The target was the archaeal SMC-Scp complex subunit ScpB: MVIGMDELHTIEAALFIANRFVTYKDLGAAANVSPQKAKELVQELKERYDTLGGAVEVIGDDEKATLQVRPQYLNSVSKFSKETDLSKKATRILALVAKKRQMLQSELKHYFRGEIYAYVTELKEAGYVEATKYRNTRLLRPTQRFAEHFQMGETQ

The starting design was a 67-residue minibinder: DEELLEEFESAKTLSSMQKVIELVKKRYREAKAEADEGDEEEKEEVDNLFELLIILQARYLQRRRRQ

Here is the predicted structure of the unmutated complex.
């Protein structure tokens, strides 16, 4: 077993498990190598995946990388995504946030009875809503992922 | 509106569901153009169609994930 192969495989495993962009600093920490060495190993992984020509590729920039399904296959396999279906209440909250383009989380209590925090969390975990600190509450906005998945007839 | 929702719920294929979504998108664009011209009745229709589009597309994505 070559020591470099252990680090390469560790970085590959980290990218697979994370299923998001990961910085070379974090990848290096996981594999016990410098961020620069992690970047070199990611480039080697990218070349291996490009040579294989399969459904998965490495994508990255100067600071971070990820593993992803090549775009031409996404529609065929999206049903296997770990993403959960949205609940009915989360969907209605999403519609209101998208209609207003932004709104305070505290304002949701005006429109919906009962618990709202769990549903906002559901939308954040699905990637459709982002929340930023604003005074004593949070400002909610739809994300780019929302725009990609929901076509409202005016986005083009 | 109620006819389109019934058609959507009875649709058996993703293609049939997408056709209904496109029809609702067309209605939304038309209503929005009239509301932008100052037609107050159309403002309520724009809001209703916007919410309907979100609901239909969430149902489409859910069914696609399960197939």
């Amino acid at each position: 077993m070559v020591i470099g192969m252990d680090e390469l495989h560790t970085i590959e495993a980290a990218l697979f498990i994370a299923n998001r962009f990961v910085t070379y600093k974090d990848l290096g920490a996981a594999a016990n190598v410098s961020p620069q060495k992690a970047k070199e190993l990611v480039q080697e992984l990218k070349e291996r995946y490009d040579t294989l020509g399969g459904a998965v590729e490495v994508i990255g920039d100067d600071e971070k990388a990820t593993l992803q399904v090549r775009p031409q296959y996404l529609n065929s396999v999206s049903k296997f995504s770990k993403e959960t279906d949205l609940s009915k209440k989360a969907t209605r909250i999403l519609a209101l946030v998208a209609k207003k383009r932004q709104m305070l989380q505290s304002e949701l209590k005006h429109y919906f009875r009962g618990e709202i925090y769990a549903y906002v969390t559901e939308l954040k975990e699905a990637g459709y809503v982002e929340a930023t600190k604003y005074r004593n509450t949070r400002l909610l906005r739809p994300t780019q992922r929302f725009a990609e998945h929901f076509q409202m007839g005016e986005t083009q | 509106d109620e006819e389109l929702l019934e058609e959507f719920e009875s649709a058996k294929t993703l293609s049939s569901m997408q056709k209904v979504i496109e029809l609702v998108k067309k209605r939304y664009r038309e209503a929005k153009a009239e509301a932008d011209e100052g037609d107050e009745e159309e403002k309520e229709e724009v809001d209703n169609l916007f919410e309907l589009l979100i609901i239909l597309q969430a149902r489409y994505l859910q069914r696609r994930r399960r197939q």

The site centred on a hydrophobic patch formed by target Ala95, Phe146, Phe150 and Met152, flanked by Lys99 on one side and the acidic Glu83 and Asp85 on the other. The binder's third helix lay across it, with further contacts from the second helix. Below, residues numbered up to 67 are the binder's, and higher numbers are the target's. No experiments stand behind these structures or binding outcomes; all are computed predictions.

## Variant 1: Ile54His

When Ile54His was introduced into the starting design, the first template, the predicted verdict for binding was severe impairment. Ile54, midway along helix 3, had rested against target Ala95, Phe146, Phe150 and Met152. The variant could not be placed reliably, probably because a polar ring suited this hydrophobic patch poorly.

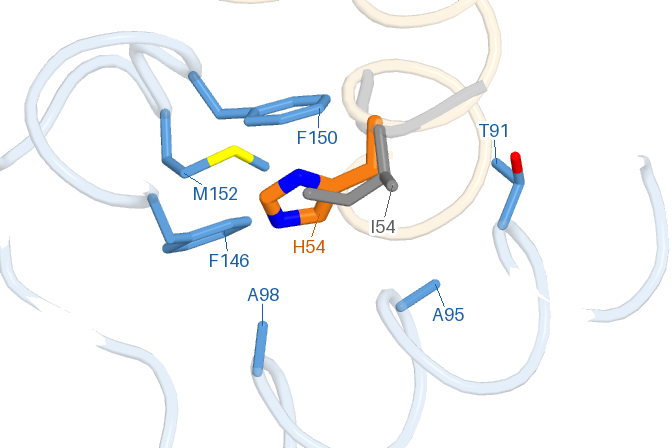
Ile54His overlaid on the template's pose, with the old side chain gray, the new one orange and target residues, including Ala95, Phe146 and Phe150, blue. These views use one predicted model apiece and draw its polar contacts as dashes; a bond that most other predictions lack is treated as absent in the text.

## Variant 2: Gln57Val

What Gln57Val produced was far weaker predicted binding. Gln57 had touched target Phe150 and Gln151 and hydrogen-bonded to the Gln151 backbone. No dependable pose emerged, plausibly because the short valine side chain could offer no such bond.

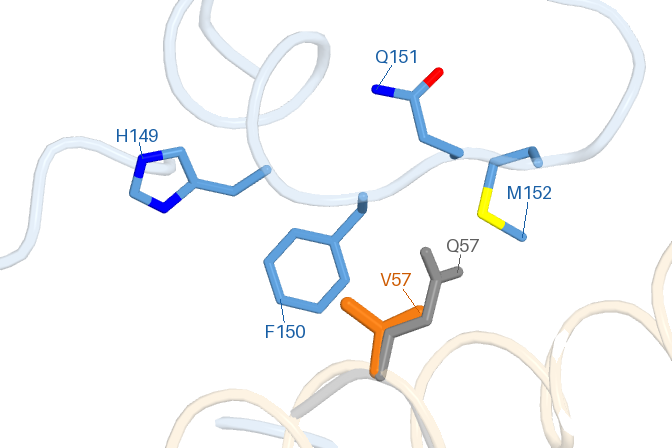
Gln57Val overlaid on the template's pose, near target Phe150 and Gln151.

## Variant 3: Ala58Ile, Arg63Met, Arg64Lys

This variant of the template was a far weaker binder in the prediction. Ala58 had sat against target Phe150, whereas Arg63 had no lasting contact and Arg64 only grazed Asn75 and Ser78. Isoleucine may have crowded the interface, but the new pose was uncertain and no change was tested alone.

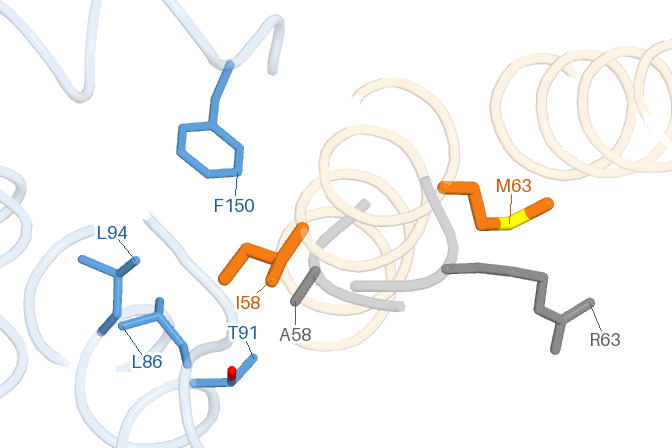
Ala58Ile and Arg63Met, with target Leu86, Thr91, Leu94 and Phe150.

## Variant 4: Ile54Val

With Ile54Val introduced, the computed verdict for binding was improvement. Valine kept isoleucine's hydrophobic partners and added target Leu94. Losing one carbon while staying nonpolar may have let the helix settle more closely. This variant became the template.

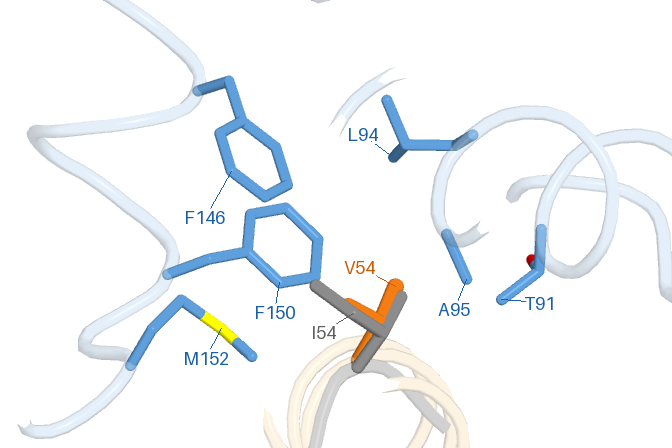
Ile54Val among target Leu94, Ala95, Phe146, Phe150 and Met152.

## Variant 5: Tyr28His

What Tyr28His produced was weaker modelled binding. Tyr28, on helix 2, had hydrogen-bonded to target Glu154. Histidine, perhaps too short to reach it, found no steady partner, and the template kept tyrosine.

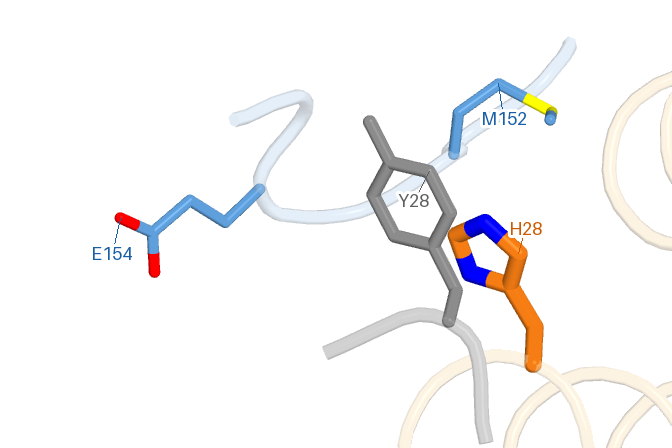
Tyr28His, with target Met152 and Glu154.

## Variant 6: Tyr28His, Phe50Tyr, Ala58Val

As a variant of the template, this combination was predicted to be a stronger binder. In a shifted pose, His28 met target Thr155, Tyr50 added Thr155 and Gln156 to phenylalanine's contacts with Ala98, Lys99 and Met152, and Val58 reached Thr91 as well as Phe150. Target Lys99 gained a hydrogen bond from Asn48 and traded its salt bridge with Asp47 for one with Glu51, which left Arg92. Binder Lys25 lost touch with Gln151.

Since Tyr28His alone had been unfavorable, the slightly larger side chains at 50 and 58 may have supplied the gain, though their shares could not be separated. All three changes joined Val54 in the template.

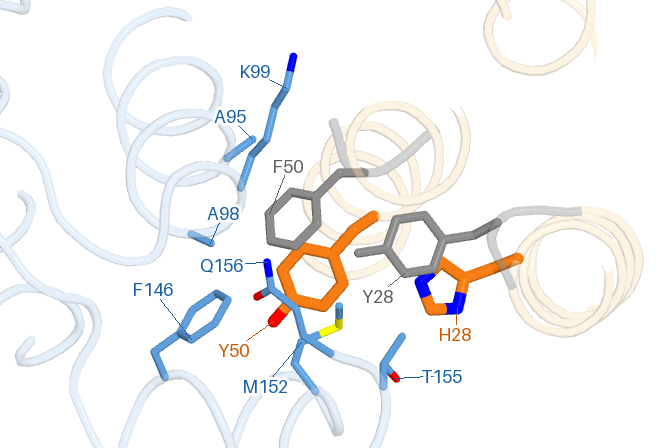
Phe50Tyr and Tyr28His, with target Ala98, Lys99, Met152, Thr155 and Gln156.

## Variant 7: Glu51Leu

When Glu51Leu was introduced, predicted binding was severely impaired. Glu51 had lain against target Ala95 and formed a salt bridge with Lys99. Leucine could not pair with that charge, which may explain why no reliable pose was found.

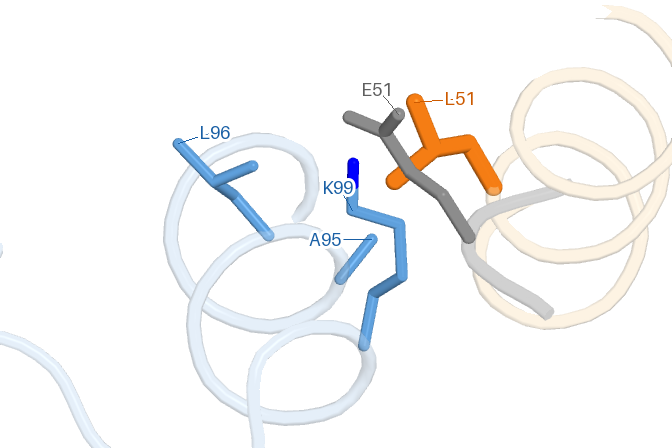
Glu51Leu beside target Ala95, Leu96 and Lys99.

## Variant 8: Ile55Gln, Gln57Lys, Gln62Glu

What these changes produced was far weaker computed binding. The pose shifted, and where Ile55 had packed against target Thr91 and Ala95, Gln55 only brushed Thr91. Lys57 kept glutamine's bond to the Phe150 backbone and added one to that of Phe146. Gln62 had contacted Asp85 and bonded to the Leu86 backbone, but Glu62 turned to Thr84 and Tyr128. Lost hydrophobic packing and an acid near Asp85 were both plausible causes.

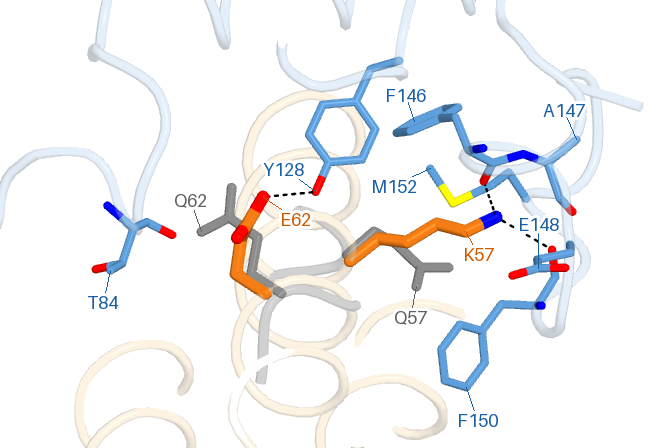
Gln57Lys and Gln62Glu near target Thr84, Tyr128, Phe146 and Phe150, with the template overlaid on the new pose.

## Variant 9: Asp47Gln, Glu51Lys, Arg66Met

Relative to the template, this variant was a far weaker predicted binder. Asp47 and Glu51 had both contacted target Lys99, and Arg66 had paired with Asp85. The variant had no trustworthy pose, possibly because charge matching suffered at both ends of the site.

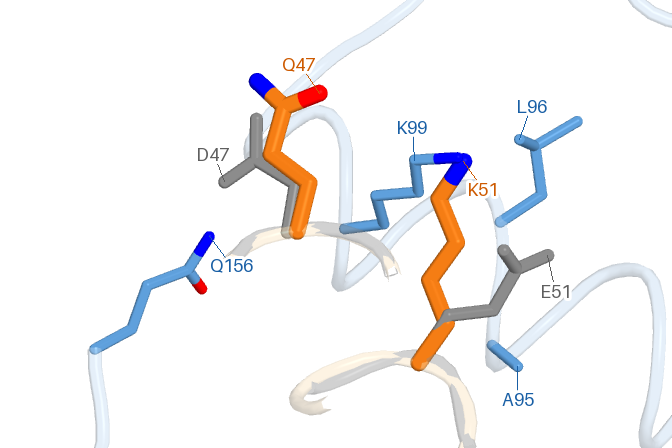
Glu51Lys and Asp47Gln overlaid on the template's pose, near target Ala95, Lys99 and Gln156.

## Variant 10: Asp1Leu, Gln57Lys, Arg63Pro

With these changes introduced, the modelled verdict for binding was severe impairment. Position 1 made no stable contact before or after, and Lys57 bonded to the backbone of target Gln151 as well as Phe150. Pro63 grazed Leu74 and Arg64 met Ser78 in a shifted pose, while Arg65 lost its salt bridges to Glu83 and Asp85. Proline, lacking a backbone amide hydrogen, may have distorted the end of helix 3.

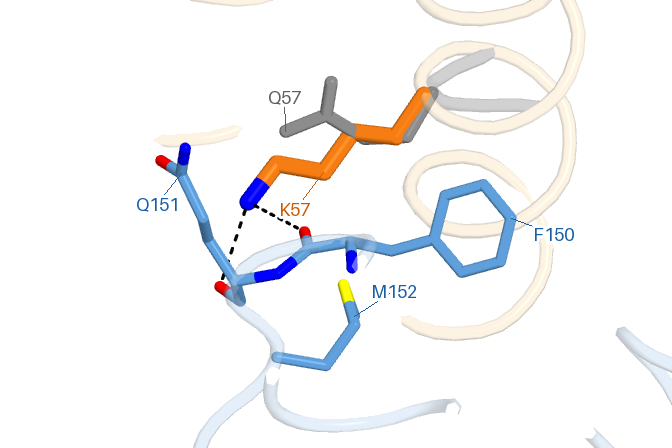
Gln57Lys near target Phe150, Gln151 and Met152, with the template overlaid on the new pose.

## Variant 11: Gln57Lys

What Gln57Lys alone produced was essentially unaltered predicted binding. Lysine, like glutamine a long hydrogen-bond donor, kept the bond to the target's Phe150 backbone, added one to that of Gln151 and lay against Phe150 and Met152. This suggested that the losses in variants 8 and 10 depended on their other changes. The template retained Gln57.

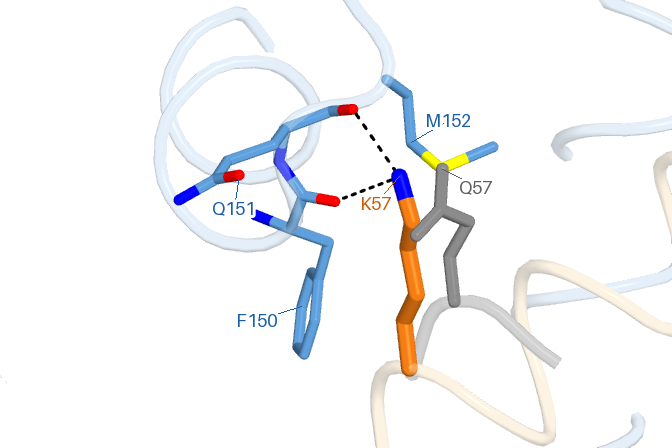
Gln57Lys with target Phe150, Gln151 and Met152.

## Variant 12: Glu51Arg

As a variant of the template, Glu51Arg was computed to be a far weaker binder. Arginine still touched target Ala95 and Lys99, but the salt bridge disappeared, along with the bond from Asn48 to Lys99 and the contact of Ile55 with Ala95. Gains elsewhere, including a bridge from Asp47 to Lys99, did not compensate. Together with Glu51Leu, this implied that position 51 needed its negative charge.

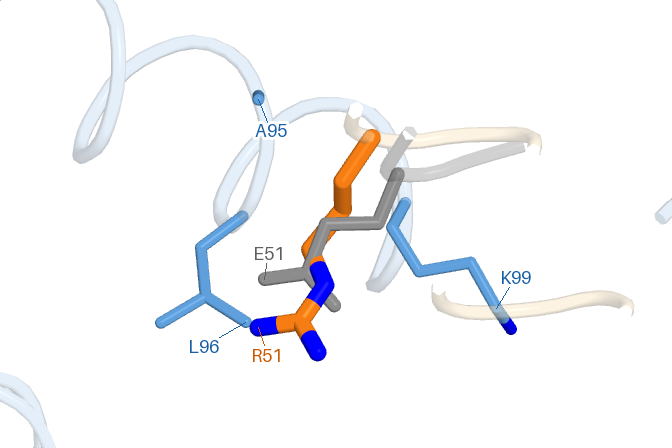
Glu51Arg beside target Ala95, Leu96 and Lys99.

## Variant 13: Gln62Asp

When Gln62Asp was introduced, the predicted verdict was a large loss of binding. Glutamine's bond to the target's Leu86 backbone vanished, and aspartate put a negative charge beside Asp85. Repulsion probably unsettled this end of the helix, where Arg65 also lost its bridge to Glu83.

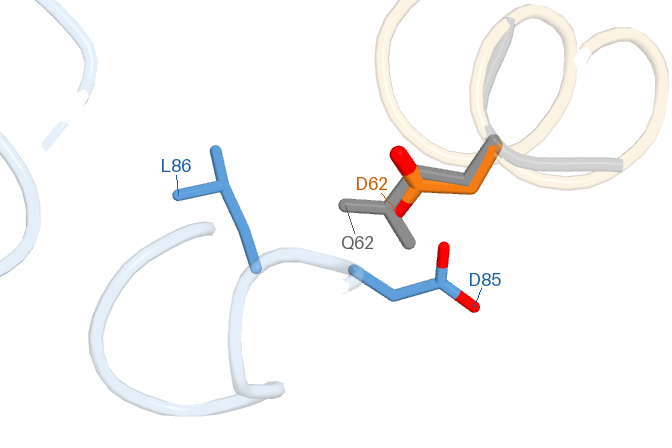
Gln62Asp near target Asp85 and Leu86, with the template overlaid on the new pose.

## Variant 14: Asn48Trp

What Asn48Trp produced was much weaker modelled binding. Asparagine had hydrogen-bonded to target Lys99, whereas tryptophan made no lasting contact. Glu51 also left Lys99 for Arg92. New backbone bonds from Tyr50 to Ala98 and Gln57 to Gln151 apparently could not replace the polar network around Lys99.

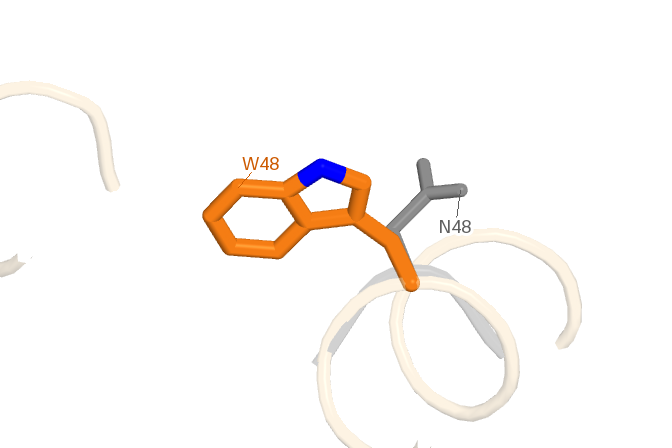
Asn48Trp, with the template overlaid on the new pose and no target residue near enough to draw.

## Variant 15: His28Asn, Val54Ala, Arg65Asn

Compared with the template, this variant was expected to be a far weaker binder. His28 had touched target Thr155, Val54 had fitted against Ala95, Phe146 and Met152, and Arg65 had bridged Glu83 and Asp85. Each replacement was smaller and could have forfeited contacts, but without a reliable pose or separate tests the cause stayed open.

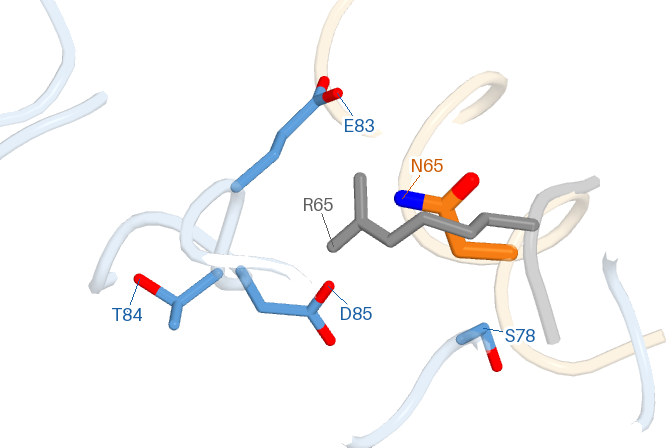
Arg65Asn overlaid on the template's pose, near target Glu83, Thr84 and Asp85.

## Variant 16: Glu42Ala, Glu45His, Leu61Arg

With these changes introduced, the predicted verdict for binding was improvement. Arg61 preserved leucine's packing against target His149 and Phe150, and added a salt bridge to Glu83 and hydrogen bonds to the side chain and backbone of His149. Positions 42 and 45 had no steady partners before or after, so Arg61 was the likeliest contributor, although it was never tested alone. All three changes were kept.

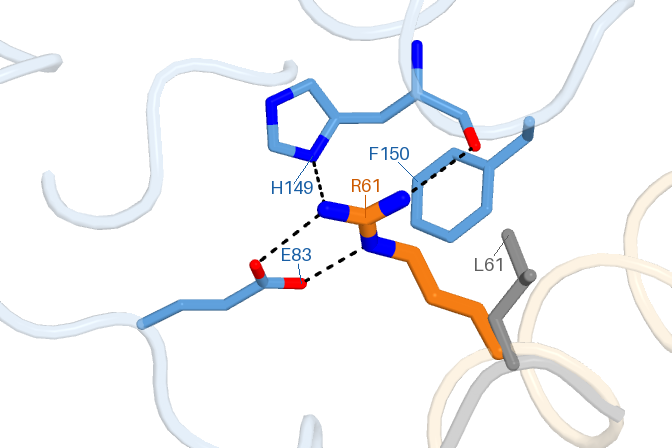
Leu61Arg with target Glu83, His149 and Phe150.

## What the target favored

Variant 16 was the best design overall, with far better predicted binding than the start and a confidently modelled interface. It carried Tyr28His, Glu42Ala, Glu45His, Phe50Tyr, Ile54Val, Ala58Val and Leu61Arg: DEELLEEFESAKTLSSMQKVIELVKKRHREAKAEADEGDEEAKEHVDNLYELLVILQVRYRQRRRRQ

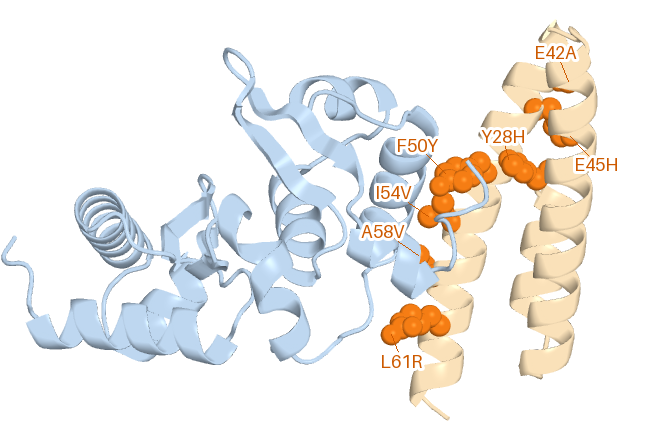
The final complex, with the target pale blue, the binder pale orange and side chains that differ from the start as orange spheres.

The predictions favored a helix with a compact hydrophobic centre. Valine suited binder position 54 better than isoleucine, and the best design surrounded it with aromatic Tyr50 and aliphatic Leu53, Ile55 and Val58. Position 57 accepted a long polar side chain, either glutamine or lysine.

On the flanks, the predictions favored complementary polar groups: Asn48 and acidic Glu51 facing target Lys99, neutral Gln62 at the Leu86 backbone, and arginines at 61, 65 and 66 facing Glu83 and Asp85, though those arginines were never varied singly. They argued against histidine at 54, valine at 57, a bulky aromatic at 48, loss of the acid at 51, an acid at 62 and, less certainly, proline within helix 3.